Scientist: The target is a Peptidase A2 domain-containing protein from Cyanobacteriota. The binder, a small three-helix protein, covers a face built of strands and loops, where several arginines surround exposed aromatic side chains and a few acidic residues add negative charge. These are the two chains.

Target: MSAKKIYRLQRHGDLLWLRIAVGRRGENPFFLRLLVDTGSSYTVLPARILKRIGCNLDVPIKTTTIVAAGGAIRVPIVAVPWLNCLGIEKENFPVVALNLPETALVNGLLGMDFLKESQAIIDVVKAEILVTKNN
Starting binder: DEDEDELKELLRQFLAQAKQLSDRAAIRELIIRFAAILWNQLPDLDEEDLFKIIQAFDKRFLGPQ

What holds them together at the outset?

Colleague: Mostly binder helix 2. Its Trp39 packs on the target's Arg19, Ile20, Phe31 and Arg33, and its side chain hydrogen-bonds to the backbone of Ile20 and Leu32. On the same helix, binder Arg33 pairs with the target's Glu89, and Glu29 with Arg25. Binder helix 3 lays Leu50, Phe51 and Ile54 on the target's Phe31. All of this is modelled: structures and outcomes alike come from computed interface scores, and no experiment has tested them.

Scientist: What does Glu6Leu + Ala36Gly + Leu42Gln + Pro43Lys do?

Colleague: The variant scores below the parent, which stays in place. In the parent, binder Leu42 and Pro43, in the loop after helix 2, hydrogen-bond through their backbones to the target's Arg19. Pro43 also packs on Gln10, and Ala36 on Asn84, while Glu6 has no lasting contact. The variant's pose is too uncertain to read. Lys43 may be repelled by nearby Arg8 and Arg19, but four changes came together and none can be blamed alone.

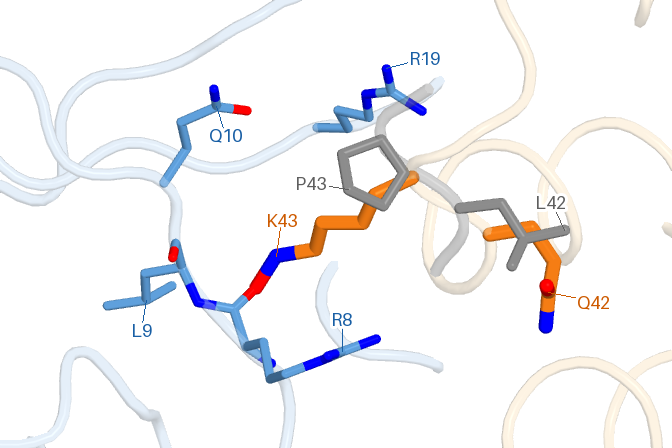
Pro43Lys and Leu42Gln near the target's Arg8, Gln10 and Arg19, with the old side chains gray, the new ones orange and the target's residues blue. Dashes in these pictures mark polar contacts in a single prediction; a bond that most other predictions lack is treated as absent in the text.

Scientist: And Ala35Gly + Asn40Gln + Pro43Gln + Phe51Arg?

Colleague: It comes out far behind in the prediction, so the parent is kept. Before the changes, binder Asn40 packs on the target's Tyr7, Pro43 sits against Gln10, and Phe51 on helix 3 covers Asn28 and Phe31; Ala35 only grazes Phe31. No dependable pose shows what replaces these contacts. Losing the aromatic Phe51 beside Phe31 is a plausible cost, though the group doesn't isolate it.

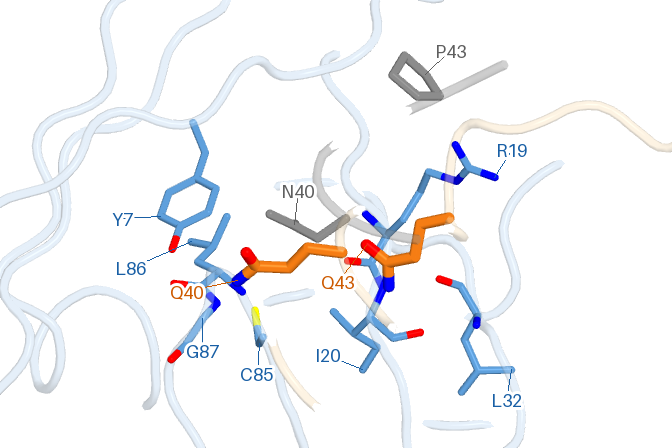
Asn40Gln and Pro43Gln, laid onto the earlier design's pose, near the target's Tyr7, Arg19 and Leu86.

Scientist: Pro43Asp, on its own?

Colleague: The modelled interaction gets weaker, and the parent stands. Pro43's packing on the target's Gln10 and its backbone hydrogen bond to Arg19 fade to slight touches on those two residues. A negative charge near Arg8 and Arg19 sounds attractive, yet no salt bridge forms in the model. Probably the small, polar Asp gives up nonpolar contact without earning a charge pair in return.

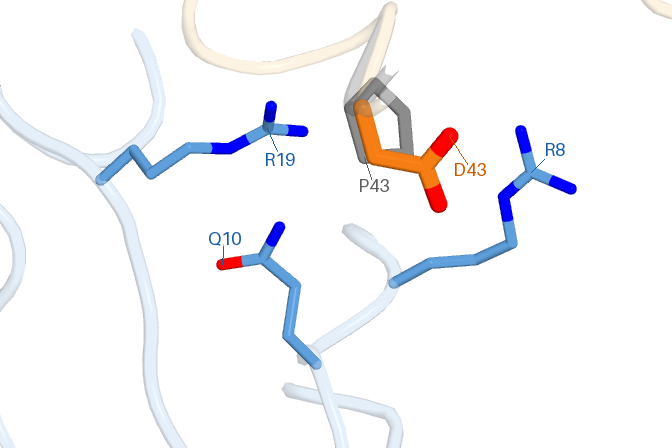
Pro43Asp near the target's Arg8, Gln10 and Arg19.

Scientist: Trp39Tyr, in the middle of the interface?

Colleague: It scores far below the parent, which remains. Trp39 is the parent's busiest residue, combining broad packing with side-chain hydrogen bonds to the backbone of the target's Ile20 and Leu32. The model gives no trustworthy placement for Tyr39. The likely reason is size: tyrosine is aromatic too, but smaller, and may not cover the same surface.

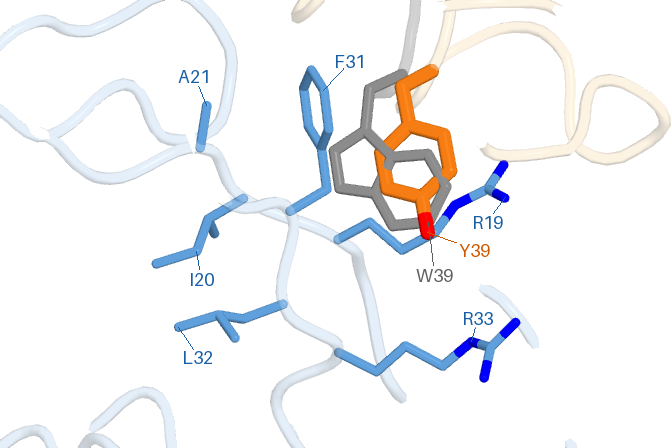
Trp39Tyr near the target's Arg19, Ile20, Phe31 and Arg33.

Scientist: Back to the loop, with Pro43Leu?

Colleague: It is level with the parent, so it isn't carried forward. Leu43 keeps the backbone hydrogen bond to the target's Arg19 and packs on both Gln10 and Arg19, where Pro43 packed only on Gln10. Elsewhere, binder Glu29 and Asn40 gain hydrogen bonds to the backbone of Gly26 and Leu86. Leucine's larger nonpolar side chain probably explains the wider packing, but the added contacts bring no predicted gain.

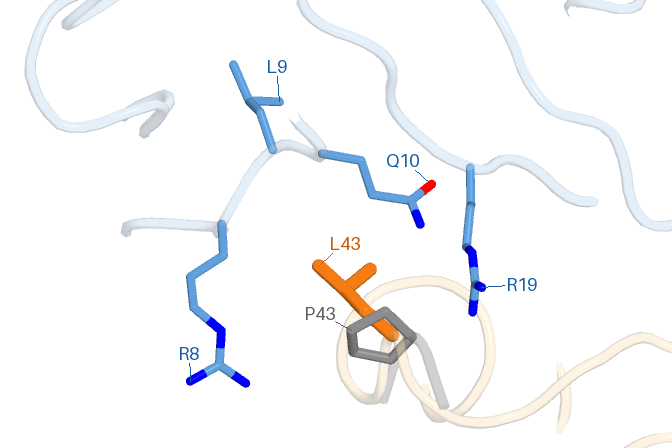
Pro43Leu near the target's Arg8, Gln10 and Arg19.

Scientist: Gln17Glu, on helix 1?

Colleague: This variant scores above the parent and becomes the new one. Residue 17 has no lasting contact with the target before or after the change. The model even loses the salt bridge between binder Arg33 and the target's Glu89. The contacts therefore don't explain the gain, and its cause stays open.

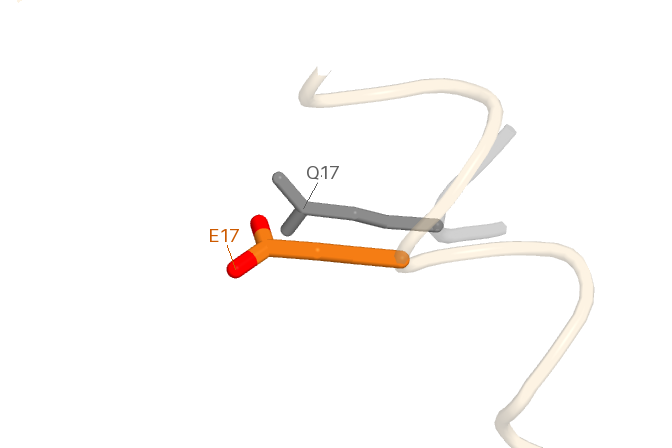
Gln17Glu on the binder, with no target residue close enough to be drawn.

Scientist: From that parent, Ala36Pro + Trp39Phe + Leu42Phe + Leu45Trp?

Colleague: The modelled interaction becomes far weaker, and the parent doesn't change. The group alters Ala36, which packs on the target's Asn84, the central Trp39, and two loop residues, Leu42 and Leu45, whose backbones hydrogen-bond to Arg19. The new arrangement can't be read with confidence. Phe39 has no polar group in its side chain, so it can't replace tryptophan's hydrogen bonds; a proline within helix 2 may also hurt. The set doesn't separate these effects.

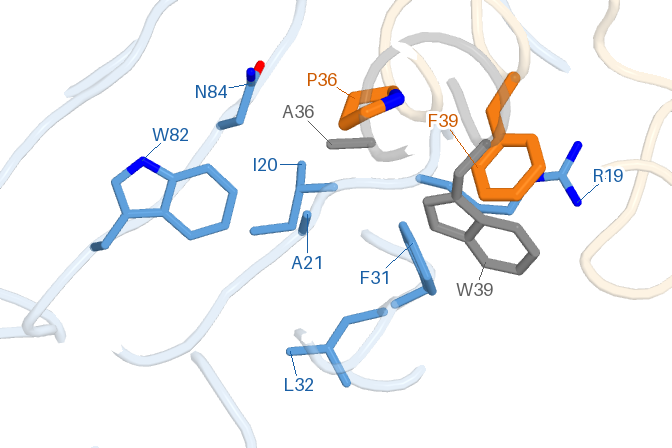
Trp39Phe and Ala36Pro near the target's Ile20, Phe31, Trp82 and Asn84.

Scientist: Phe51Arg, alone this time?

Colleague: It comes out behind the parent and is set aside. Phe51 packs on the target's Phe31, whereas Arg51 finds no lasting partner. Other contacts go too: binder Arg33 no longer packs on Glu89, Asn40 loses its hydrogen bond to the backbone of Arg19, and Gln41 leaves Tyr7. Swapping an aromatic side chain for a charged one with nothing to pair with is a reasonable explanation.

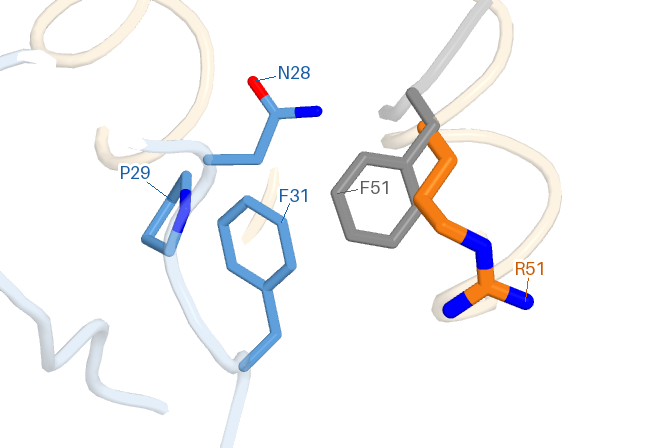
Phe51Arg near the target's Asn28, Pro29 and Phe31.

Scientist: What about Asn40Val + Gln41Arg + Pro43Leu + Phe51Arg?

Colleague: The prediction puts it ahead, so all four changes carry forward. Val40 packs on the target's Tyr7 and Leu86, replacing Asn40's hydrogen bond to the backbone of Arg19. Arg41 still packs on Tyr7 and adds a hydrogen bond to the backbone of Ile6. Leu43 reaches Arg8, Gln10 and Arg19, and the salt bridge between binder Arg33 and the target's Glu89 returns. Arg51 still has no steady contact. Nonpolar Val40 probably suits Tyr7 and Leu86, but the gain belongs to the set.

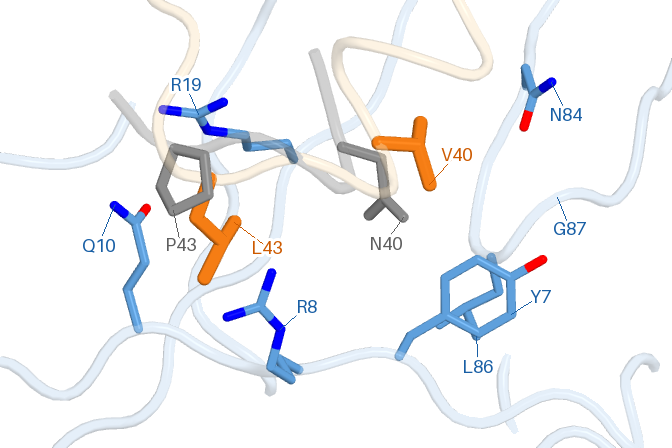
Asn40Val and Pro43Leu near the target's Tyr7, Arg8, Arg19 and Leu86.

Scientist: Gln20Gly + Ile32Tyr next?

Colleague: The variant scores higher than the parent and takes its place. Ile32, on helix 2, packs on the target's Gly26, Glu27 and Pro29; Tyr32 keeps all three and adds Asn28. Binder Arg28 loses its hydrogen bond to that same Asn28. Residue 20 touches nothing steadily in either form. Tyrosine's larger ring likely covers more of the loop, though Gln20Gly was never separated from it.

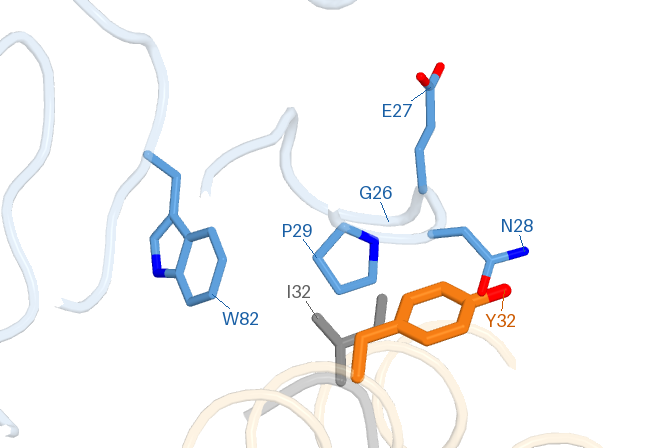
Ile32Tyr near the target's Gly26, Glu27, Asn28 and Pro29.

Scientist: And Glu17Met + Ala36Phe + Ile37Arg + Leu43Trp?

Colleague: It falls far behind in the prediction, leaving the parent as it was. Ala36 packs on the target's Trp82, Ile37 brushes Asn84, and Leu43 packs on Arg8, Gln10 and Arg19. The new pose is unreliable, so the fate of those contacts is unknown. Large side chains at 36 and 43 may crowd the surface, but Glu17Met and Ile37Arg could contribute as well.

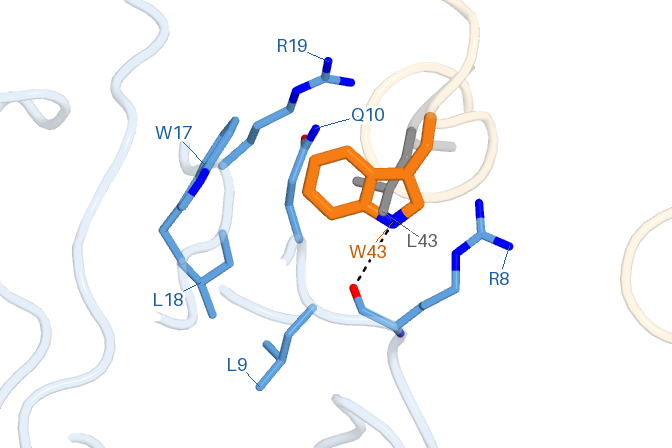
Leu43Trp near the target's Arg8, Gln10 and Arg19.

Scientist: Leu50Lys, on helix 3?

Colleague: The modelled interaction weakens greatly, and the parent is retained. Leu50 packs on the target's Phe31, and no credible pose shows where Lys50 goes. A charged side chain in place of a nonpolar one is probably a poor match for Phe31.

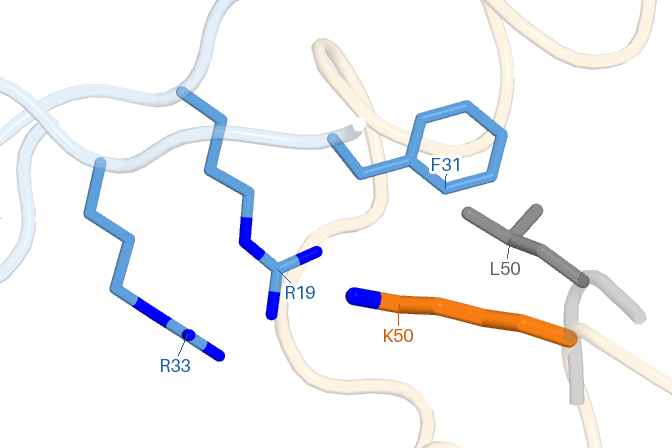
Leu50Lys, laid onto the earlier design's pose, near the target's Arg19, Phe31 and Arg33.

Scientist: How does Asp3Gln + Glu29Asp + Leu43Glu + Ile54Lys fare?

Colleague: There is no real difference in score, so the parent stays. Gln3 only skims the target's Arg8, losing Asp3's salt bridge, as expected once the negative charge is gone. Asp29 keeps the salt bridge to Arg25 and adds a hydrogen bond to the backbone of Gly26. Glu43 holds on to Arg8 and the backbone hydrogen bond to Arg19, but stops packing on Gln10. Lys54 trades packing on Phe31 for a hydrogen bond to Asn28. Losses and gains may cancel.

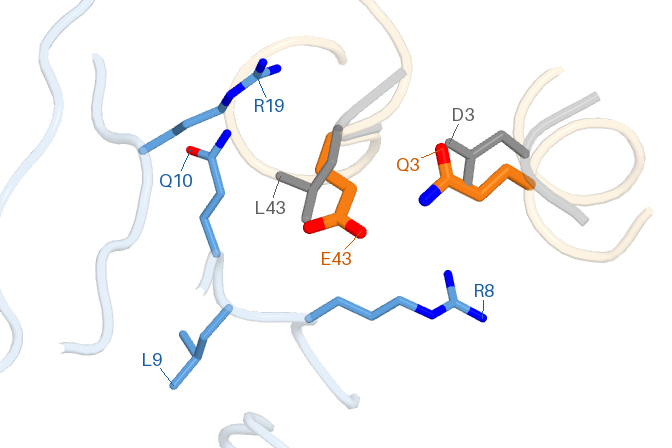
Leu43Glu and Asp3Gln near the target's Arg8, Gln10 and Arg19.

Scientist: Arg28His?

Colleague: It scores below the parent and goes no further. Arg28, on helix 2, makes only light contact with the target's Gly26, and His28 makes none that lasts. A new salt bridge between binder Glu6 and the target's Lys5 doesn't offset the drop. Histidine's shorter side chain may simply fail to reach.

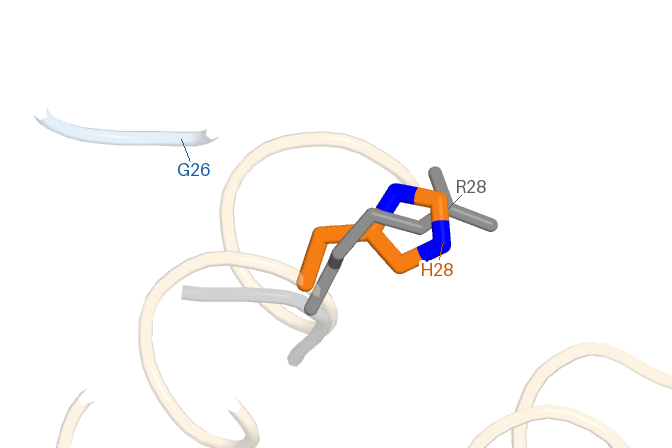
Arg28His near the target's Gly26.

Scientist: Glu47Phe, at the start of helix 3?

Colleague: The prediction places it behind, and the parent holds. Both Glu47 and Phe47 pack on the target's Phe31, so the listed contacts don't explain the loss. An extra aromatic ring beside Phe31 is evidently not enough to raise the score.

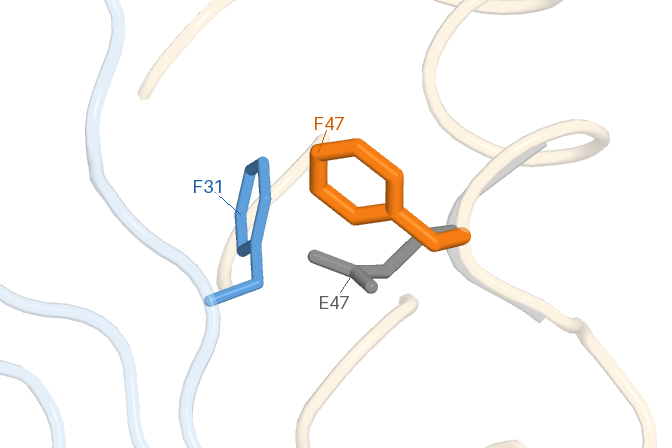
Glu47Phe near the target's Phe31.

Scientist: Arg33Met, on the binder?

Colleague: It ends up far below the parent, which is kept. Binder Arg33 forms a salt bridge with the target's Glu89; Met33 merely grazes Glu89 and Arg25. Methionine is long enough to stay nearby but has no charge, so the lost ion pair is the likely cause.

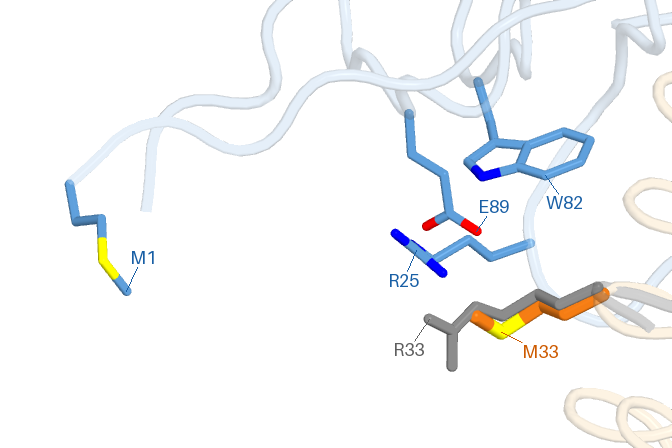
Arg33Met near the target's Arg25, Trp82 and Glu89.

Scientist: Leu50Val?

Colleague: The modelled interaction gets stronger, and this variant becomes the parent. Val50 packs on the target's Phe31 just as Leu50 does. The contact list shows no difference; perhaps the smaller nonpolar side chain fits better there.

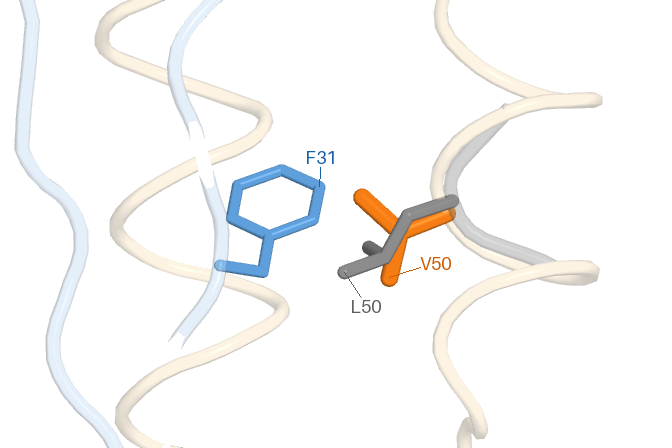
Leu50Val near the target's Phe31.

Scientist: Leu42Phe + Leu43Met + Asp46Ala + Arg51Lys?

Colleague: It ranks about even with the parent, so nothing changes. Phe42 and Met43 keep their backbone hydrogen bonds to the target's Arg19, but Met43 loses the side-chain packing on Arg8, Gln10 and Arg19. Asp46's faint touch on Arg19 disappears. Arg51, which now hydrogen-bonds to Asn28 and the backbone of Pro29 and packs on Phe31, gives way to a Lys51 without steady contact. Binder Val40 gains packing on Asn84. Why the lost contacts cost so little isn't clear.

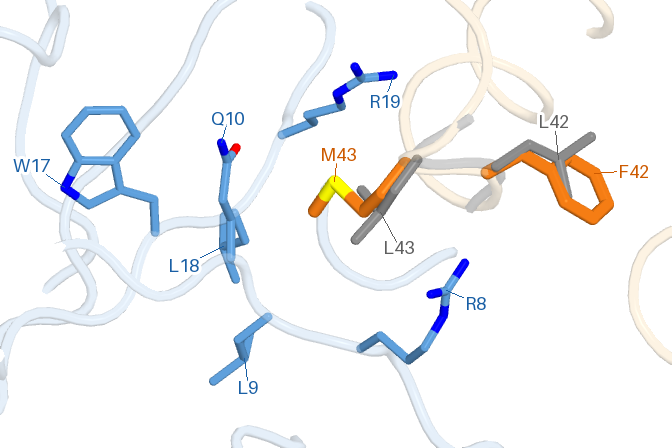
Leu43Met and Leu42Phe near the target's Arg8, Gln10 and Arg19.

Scientist: And Lys19Ala + Ala26Glu?

Colleague: The score is essentially unchanged, and the parent remains. Neither position contacts the target steadily before or after, which fits the flat result. Binder Glu29 gains a hydrogen bond to the backbone of Gly26, without a visible benefit.

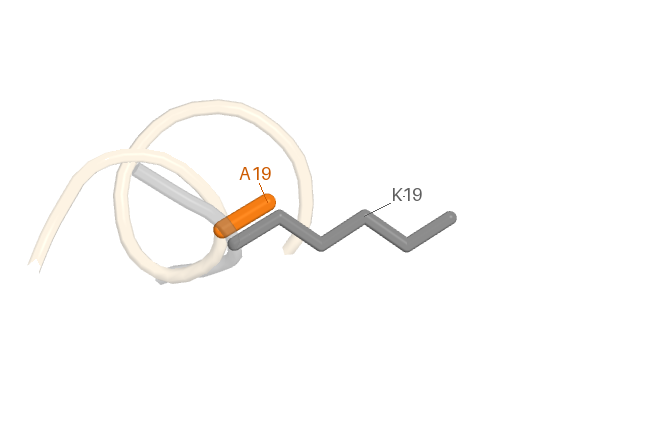
Lys19Ala on the binder, with no target residue close enough to be drawn.

Scientist: Which design stands at the end?

Colleague: The parent that came from Leu50Val. It scores far above the starting design in the prediction, and its modelled interface is confident. It carries Gln17Glu, Gln20Gly, Ile32Tyr, Asn40Val, Gln41Arg, Pro43Leu, Leu50Val and Phe51Arg.

Final binder: DEDEDELKELLRQFLAEAKGLSDRAAIRELIYRFAAILWVRLLDLDEEDVRKIIQAFDKRFLGPQ

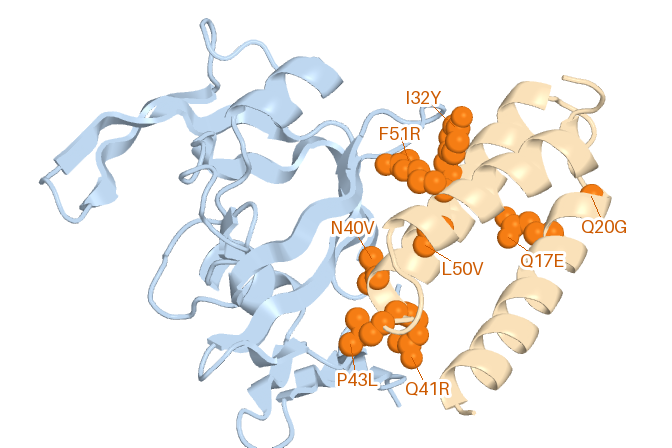
The whole final complex, with the target pale blue, the binder pale orange and the side chains that differ from the start shown as orange spheres.

Scientist: So what does this target want from a binder?

Colleague: The predictions favor a tryptophan at binder position 39 above all, packed among the target's Arg19, Ile20, Phe31 and Arg33. Tyrosine there scores far lower, and phenylalanine appears only in a group that also does badly. Binder position 33 needs a positive charge to pair with Glu89.

Position 50 calls for a compact nonpolar side chain against Phe31: valine scores above leucine, and lysine far below. At 43, leucine packs well, but alone it only equals proline. Aspartate is worse there, while glutamate and methionine pass in mixed sets, so the rule is loose.

Tyrosine at 32 looks useful along the Gly26 to Pro29 loop, and valine at 40 with arginine at 41 suits the area around Tyr7, though each arrived with other changes. Arginine at 51 depends on context: it loses alone, yet belongs to a set that wins. Acidic residues at 3 and 29 can pair with Arg8 and Arg25, although losing the first was tolerated in a mixed set.

What to avoid is a charge in place of the nonpolar residue at 50, a smaller ring at 39, or an uncharged side chain at 33. Keeping Arg28 and Glu47 is also favored over the histidine and phenylalanine tried there. The small Ala36 is a cautious choice, since its replacements appear only in losing groups. Finally, Gln17Glu is a reminder that a predicted gain can come without any visible contact.